The target is the N-terminal of MaoC-like dehydratase domain-containing protein.

Target sequence: MKPELLYSELEVGRTFEPFTFHLTETLVNEYRTALGVWPQSVEESESEGREIAPAGLWGIWGRQAYLRDYTMPGGGILVGQDMEFSAPVFVGDVLNVQATVIEKYENHERKYITIESTAKIDHKLTCGVVRVKAIWPR

Starting binder: GRRRPGALLSMSMRVDPEGVFITVSFRGPAIRQRATPAGVEEAIRFTRRMMRKYPRDSLEYRLLSAALDSLRQLLYMLRQ

The predicted pose of the binder on its target:
């Protein structure tokens, strides 16, 4: 069983093991089918004959970055999430993803943690950054 | 603060005492809406309007296209 990710173990600057995320056609098709989310036209979904990967896949690689080897303790409360895009990603691309704890503070009785996951194409080009801020239960 | 270098598109969701809000920002232009079906529909319209300004092979178009998926996912979830 994977260990729980406890507030006391999340210091600013802590990094998680990086991993490779493959944007396969199979994964993208499964994602779209499971969520029922499809582009309204080819014009919206392709560039130069290549399918633009759904940005919603951040929900997979962004969380895997710190939950592949850990579980989240129950009772957390999502406070916010940010998503920044700086380069397009296409079906077939390979992303290198790593998470870092970038913010930790207490305000009265609430324990706040922000984890930032960064995705790069071919270990070089940052294509996306996702930040999740939550009240940590324990 | 300055924006992170290279970021052209940002999307955020924030839980405030007044409600839950989404913001979509592309370079300079931005839209802020409540996270309701109507608010997300406005954000989708904003995104599509921005897309029409750019060629399909542009960086801008590609980023905005990818963002539509996130907004449509949110709209789908809100209607469940």
């Amino acid at each position: 069983m994977k260990p729980e990710l406890l507030y006391s173990e999340l210091e600013v600057g802590r990094t998680f093991e990086p991993f490779t995320f493959h944007l396969t056609e199979t994964l993208v098709n499964e994602y779209r089918t499971a969520l029922g989310v499809w582009p309204q036209s080819v014009e919206e979904s392709e560039s130069e004959g290549r399918e633009i990967a759904p940005a919603g896949l951040w929900g997979i690689w962004g969380r895997q970055a710190y939950l592949r080897d850990y579980t989240m303790p129950g009772g957390g409360i999502l406070v916010g999430q940010d998503m920044e895009f700086s380069a397009p990603v296409f079906v077939g691309d390979v992303l290198n993803v790593q998470a870092t704890v970038i913010e930790k503070y207490e305000n009265h009785e609430r324990k706040y943690i922000t984890i930032e996951s960064t995705a790069k194409i071919d270990h070089k080009l940052t294509c996306g950054v996702v930040r999740v801020k939550a009240i940590w239960p324990r | 603060g300055r924006r992170r270098p290279g970021a052209l598109l940002s999307m955020s969701m924030r839980v405030d005492p007044e409600g839950v809000f989404i913001t979509v920002s592309f370079r300079g232009p931005a839209i802020r809406q409540r996270a309701t079906p109507a608010g997300v529909e406005e954000a989708i319209r904003f995104t599509r309007r921005m897309m029409r300004k750019y060629p399909r092979d542009s960086l801008e178009y590609r980023l905005l296209s990818a963002a539509l998926d996130s907004l449509r996912q949110l709209l789908y979830m809100l209607r469940q």

All structures and binding effects described here were computed, and none has been checked by experiment.

## Trial 1: Position 70

The first change was Ser70→Tyr, in the binder's second helix, where serine hydrogen-bonded to the backbone of target Gly56. Computed binding went up sharply, and this design became the parent, the base for further changes. Tyrosine gave up that bond but packed against target Ala55, Gly56 and Met83. Its ring probably covered a nonpolar patch that serine was too small to fill.

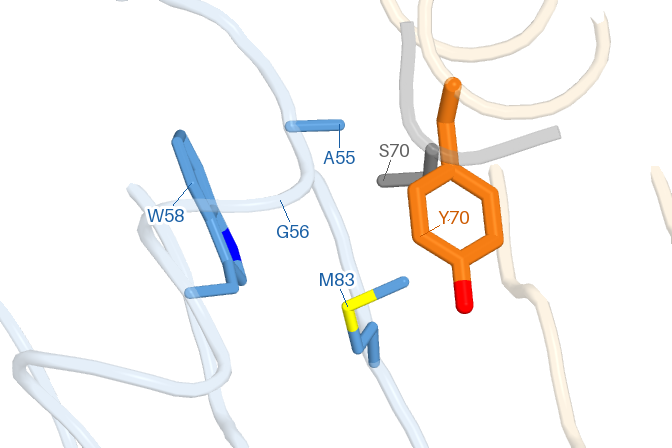
Ser70→Tyr beside target Ala55, Gly56, Trp58 and Met83, with the old side chain gray, the new one orange and target residues blue. The close-ups each come from a single predicted structure, whose polar contacts are dashed; a bond that most other predictions lack is treated as absent in the text.

## Trial 2: Positions 11 and 70

Met11→Glu was paired with Tyr70→Ser. Met11, on the binder's first strand, made a backbone hydrogen bond with target Met83 and packed against Met83 and Phe85, while Tyr70 covered the Ala55 patch. The design ranked far lower. Glutamate lost Phe85, and serine only grazed the patch. Undoing the first change was probably costly, and a charge among nonpolar residues may have added to the loss.

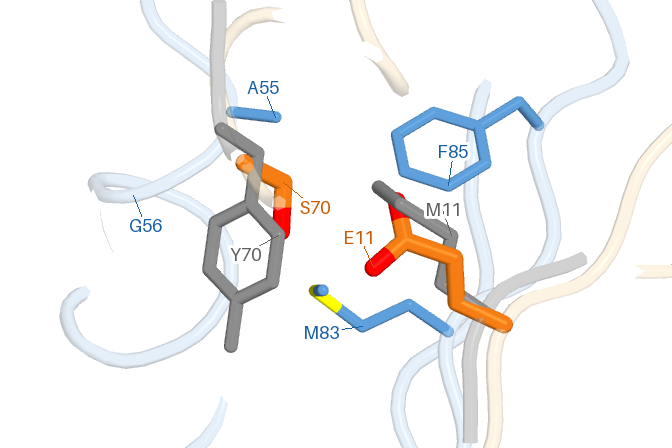
Met11→Glu and Tyr70→Ser with target Ala55, Gly56, Met83 and Phe85.

## Trial 3: Position 8

Leu8→Arg replaced a binder strand residue whose backbone hydrogen-bonded to target Phe85. The change was predicted to diminish binding. Arginine formed a salt bridge with target Glu84, but the backbone bond disappeared. An exposed ion pair, competing with water, may have been poor compensation for weaker strand pairing.

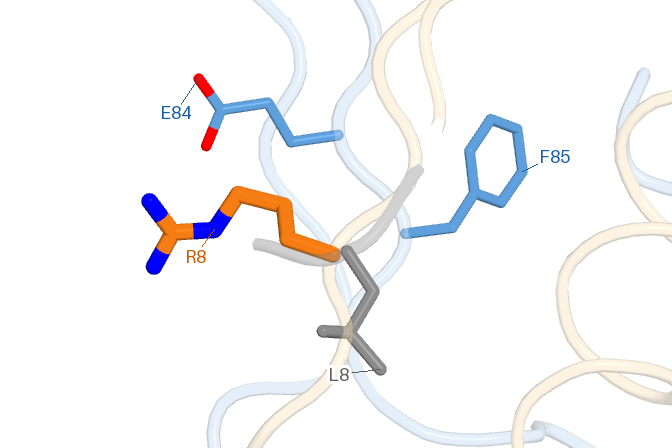
Leu8→Arg with target Glu84 and Phe85.

## Trial 4: Positions 11 and 14

Met11→Trp and Arg14→Glu altered the same binder strand. Met11 rested on target Met83 and Phe85, and Arg14 formed a salt bridge with target Asp82. The calculation strongly disfavored the pair. Tryptophan no longer packed on Phe85, and glutamate lost the salt bridge. A poorly fitting ring or repulsion from Asp82 could each have contributed.

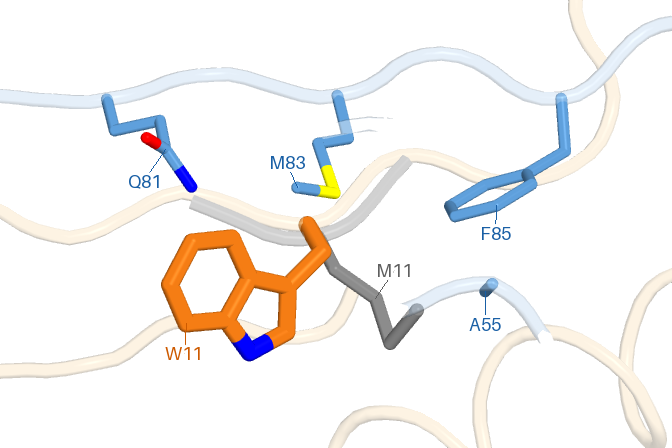
Met11→Trp with target Ala55, Gln81, Met83 and Phe85.

## Trial 5: Positions 9 and 63

Next came Leu9→Glu and Leu63→Phe. The binder's Leu9 packed on target Phe85 and bonded to its backbone, while Leu63, in the second helix, lay against target Phe85, Ser86 and Ala87. Computed binding went down steeply. No reliable bound arrangement emerged, so contacts could not explain the result. Burying a charge and crowding a tight space were both possible causes.

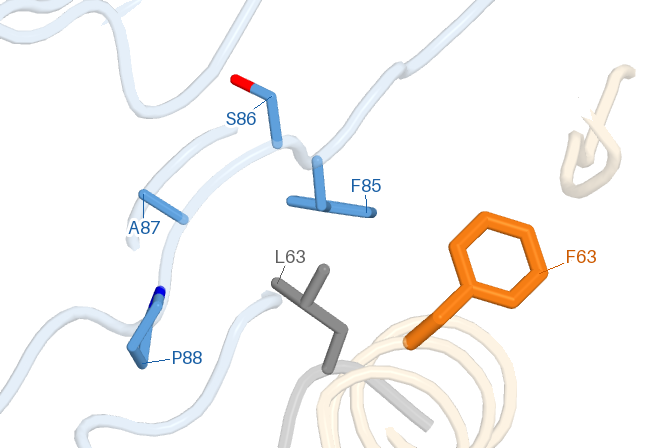
Leu63→Phe with target Phe85, Ser86, Ala87 and Pro88.

## Trial 6: Position 72

Arg72→Tyr changed a residue in the binder's second helix that leaned on target Gln40. The ranking hardly moved, and the parent was kept. Tyrosine merely brushed target Trp38, suggesting that the lost contact mattered little and that the ring found nothing substantial to cover.

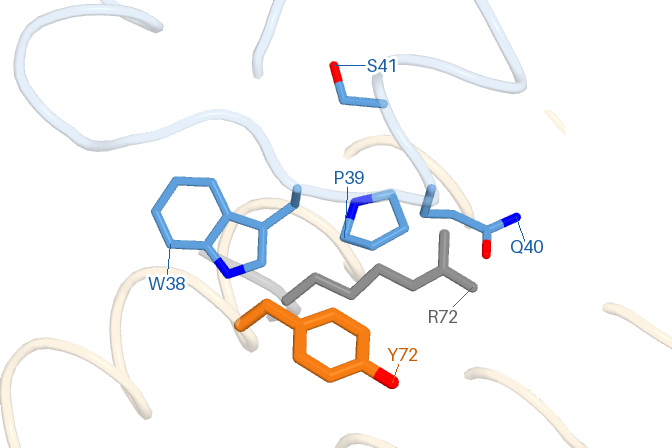
Arg72→Tyr with target Trp38, Pro39, Gln40 and Ser41.

## Trial 7: Positions 6 and 66

This trial combined Gly6→Ala, at a binder loop position without lasting target contact, and Ala66→Met, at a helix position just within reach of target Ile52 and Ala55. Computed binding stayed about level, so neither change was kept. Ala6 remained unengaged, while methionine packed against target Ile52, Trp58, Phe85, Pro88 and Val89. The binder's Leu8 lost its backbone bond to Phe85, however, which may have offset the new packing.

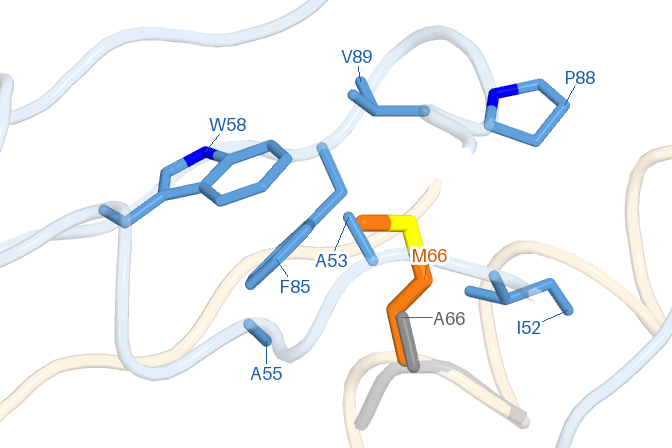
Ala66→Met with target Ile52, Ala55, Trp58, Phe85, Pro88 and Val89.

## Trial 8: Positions 10 and 70

Ser10→Ala accompanied Tyr70→Ser. The binder's Ser10 skimmed target Met83 and Glu84, and Tyr70 packed on target Ala55, Gly56 and Met83. The pair was predicted to diminish binding greatly. Alanine made the same faint contacts as before, whereas Ser70 left the patch largely uncovered. Given the first trial, losing the ring was the likelier cause.

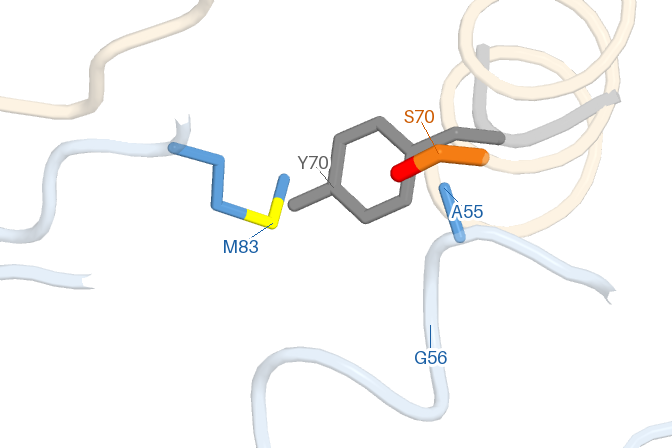
Tyr70→Ser with target Ala55, Gly56 and Met83.

## Trial 9: Positions 11 and 59

The changes were Met11→Ala and Leu59→His. Met11 packed on target Met83 and Phe85, and Leu59, in the binder's second helix, on target Ala87 and Pro88. This design ranked well below the parent. Histidine preserved its position's packing and added a hydrogen bond to the backbone of target Ser86, but alanine kept only its backbone bond. A gap at position 11 was a plausible cause, though histidine's share could not be separated.

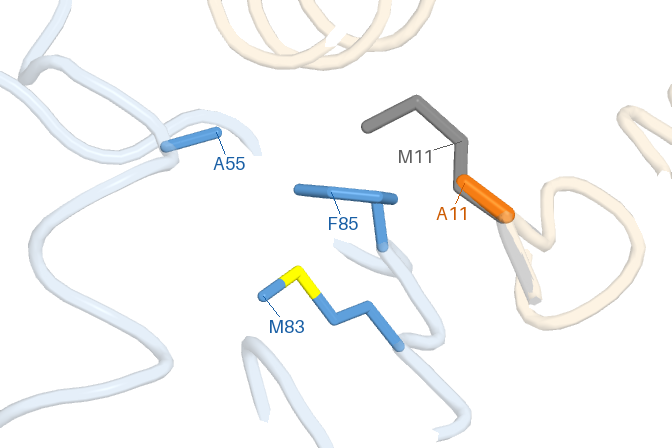
Met11→Ala with target Ala55, Met83 and Phe85.

## Trial 10: Positions 9 and 13

Leu9→Gly and Met13→Lys replaced binder strand residues that packed on target Phe85 and Leu78, respectively. Computed binding went down by a wide margin. Both positions retained their backbone bonds, to target Phe85 and Gln81, but lost their side-chain packing. Strand pairing apparently needed nonpolar support, and glycine may also have loosened the strand.

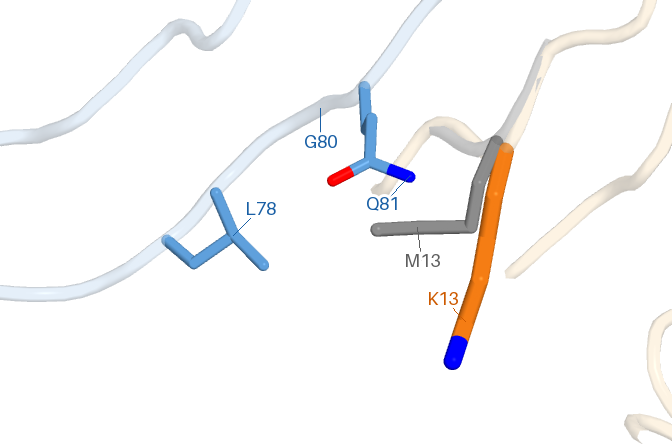
Met13→Lys with target Leu78, Gly80 and Gln81.

## Trial 11: Positions 3 and 14

Arg3→Met changed a binder loop residue with no stable target contact, and Arg14→Trp replaced the salt-bridge partner of target Asp82. The calculation favored the pair, which became the new parent. Met3 made only glancing contact, but tryptophan spread across target Val79, Gly80, Asp82 and Lys133 and hydrogen-bonded to Asp82. A broad ring that could still donate a hydrogen bond was the likely benefit, although it was not tested alone.

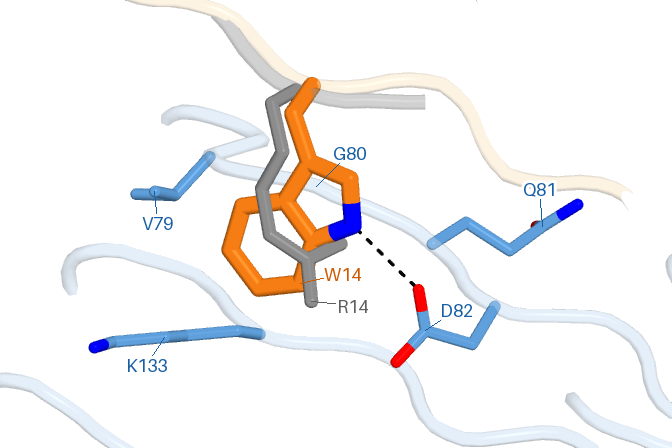
Arg14→Trp with target Val79, Gly80, Gln81, Asp82 and Lys133.

## Trial 12: Positions 73 and 76

Gln73→Glu and Tyr76→Lys lay near the end of the binder's second helix. Both original residues packed on target Val37, and Gln73 also hydrogen-bonded to target Tyr31. The changes were predicted to boost binding, and both were carried forward. Glutamate kept its position's contacts and added packing on target Tyr31 and Leu35, while lysine stayed on Val37 and bonded to the Leu35 backbone. Either a stronger acceptor for the tyrosine hydroxyl or the new backbone bond could have helped.

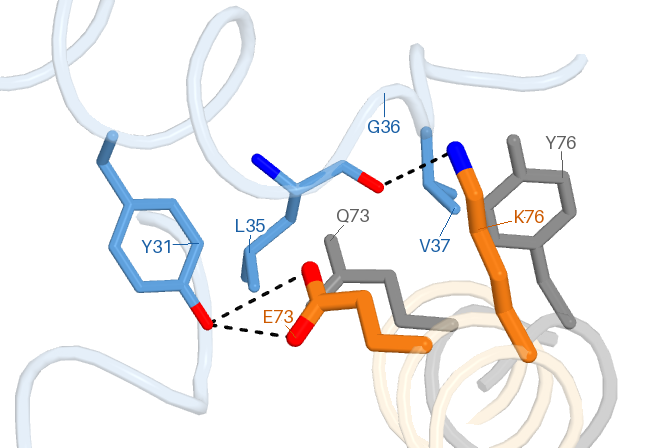
Gln73→Glu and Tyr76→Lys with target Tyr31, Leu35, Gly36 and Val37.

## Trial 13: Position 12

Ser12→Trp replaced a binder strand residue that touched and hydrogen-bonded to target Asp82. The design ranked much lower. Tryptophan still packed on Asp82 but made no hydrogen bond. A small hydroxyl probably suited this spot better than a bulky ring, particularly with the binder's Trp14 already nearby.

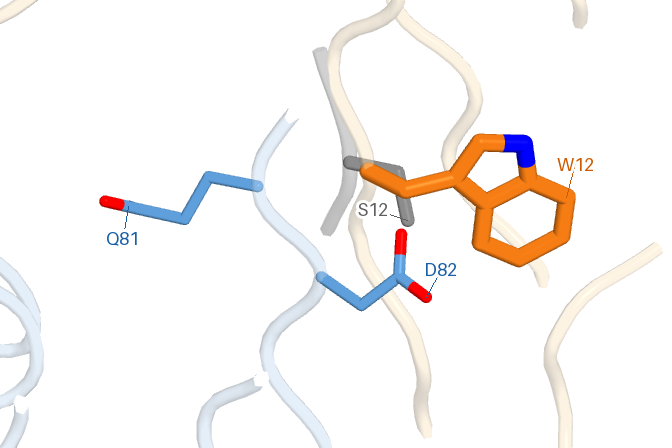
Ser12→Trp with target Gln81 and Asp82.

## Trial 14: Positions 62 and 73

Arg62→Gly and Glu73→Gln both fell in the binder's second helix. Arg62 hydrogen-bonded to the backbone of target Arg50, and Glu73 engaged target Tyr31, Leu35 and Val37. Computed binding went down. Glycine lost the Arg50 bond, while glutamine kept the Tyr31 bond but packed only on Leu35. Either loss could have mattered, as could glycine's tendency to destabilize helices.

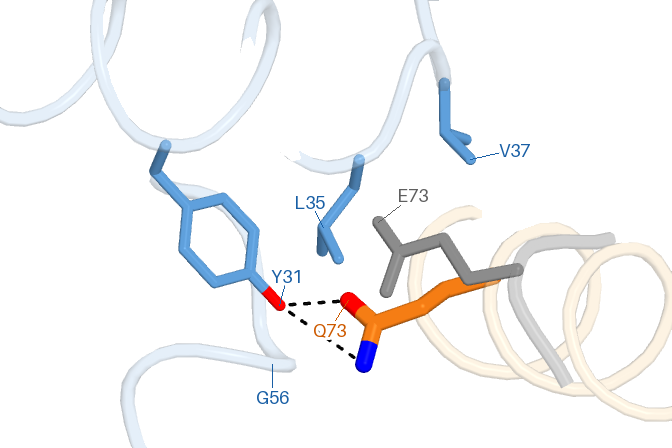
Glu73→Gln with target Tyr31, Leu35, Val37 and Gly56.

## Trial 15: Position 73

Glu73→Lys reversed the charge of the binder residue bonded to target Tyr31. The calculation disfavored it. Lysine still packed on target Leu35 and Val37 but lost Tyr31, probably because it could not accept a hydrogen bond as glutamate and glutamine could.

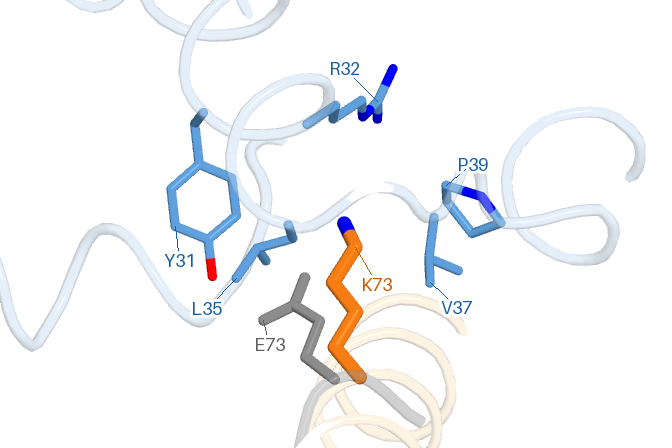
Glu73→Lys with target Tyr31, Arg32, Leu35, Val37 and Pro39.

## Trial 16: Positions 11 and 65

Met11→Leu replaced the binder residue resting on target Met83 and Phe85, and Ser65→Val changed a helix position with no consistent target contact. Computed binding was essentially unchanged, and the parent stayed. Valine only grazed target Ser41 and Ile52. Leucine preserved methionine's contacts, including the Phe85 packing that glutamate, tryptophan and alanine had lost, suggesting that a medium-sized nonpolar side chain was what fitted.

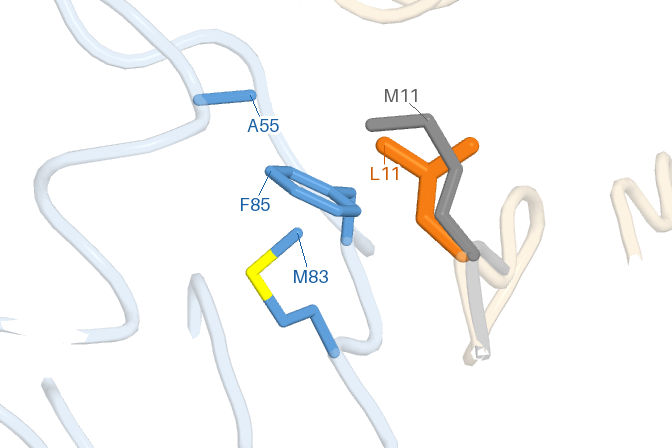
Met11→Leu with target Ala55, Met83 and Phe85.

## The resulting design

The best design came from trial 12 and carried Arg3→Met, Arg14→Trp, Ser70→Tyr, Gln73→Glu and Tyr76→Lys. It ranked far higher than the starting binder, with a confidently predicted interface.

Final binder: GRMRPGALLSMSMWVDPEGVFITVSFRGPAIRQRATPAGVEEAIRFTRRMMRKYPRDSLEYRLLSAALDYLRELLKMLRQ

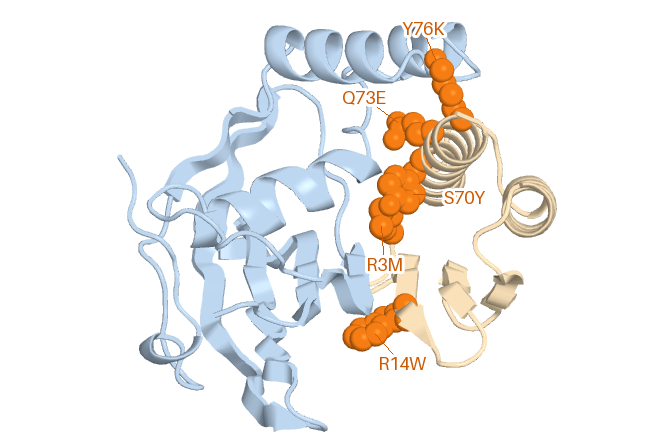
The whole final complex, with the target pale blue, the binder pale orange and side chains that differ from the start as orange spheres.

## What this target wants

The predictions favored a binder strand, residues 8 to 15, paired backbone to backbone with the target strand from Val79 to Phe85. The better-ranked designs had Leu9 and a medium-sized nonpolar residue at position 11 against target Phe85, and retained Met13. Facing target Asp82, they had a small hydrogen-bonding serine at 12 and a broad tryptophan at 14.

On the binder's second helix, the clearest preference was tyrosine over serine at 70, covering target Ala55, Gly56 and Met83. The calculation also favored a hydrogen-bond acceptor at 73 for target Tyr31, with Glu73 and Lys76 doing well together. Position 72 tolerated tyrosine, and extra packing at 66 came with no net gain.

Designs ranked lower with arginine at 8, tryptophan at 12 or lysine at 73. Combined changes also argued, less directly, against charges at 9, 11 and 13, glycine at 9 or 62, and very small or very bulky side chains at 11.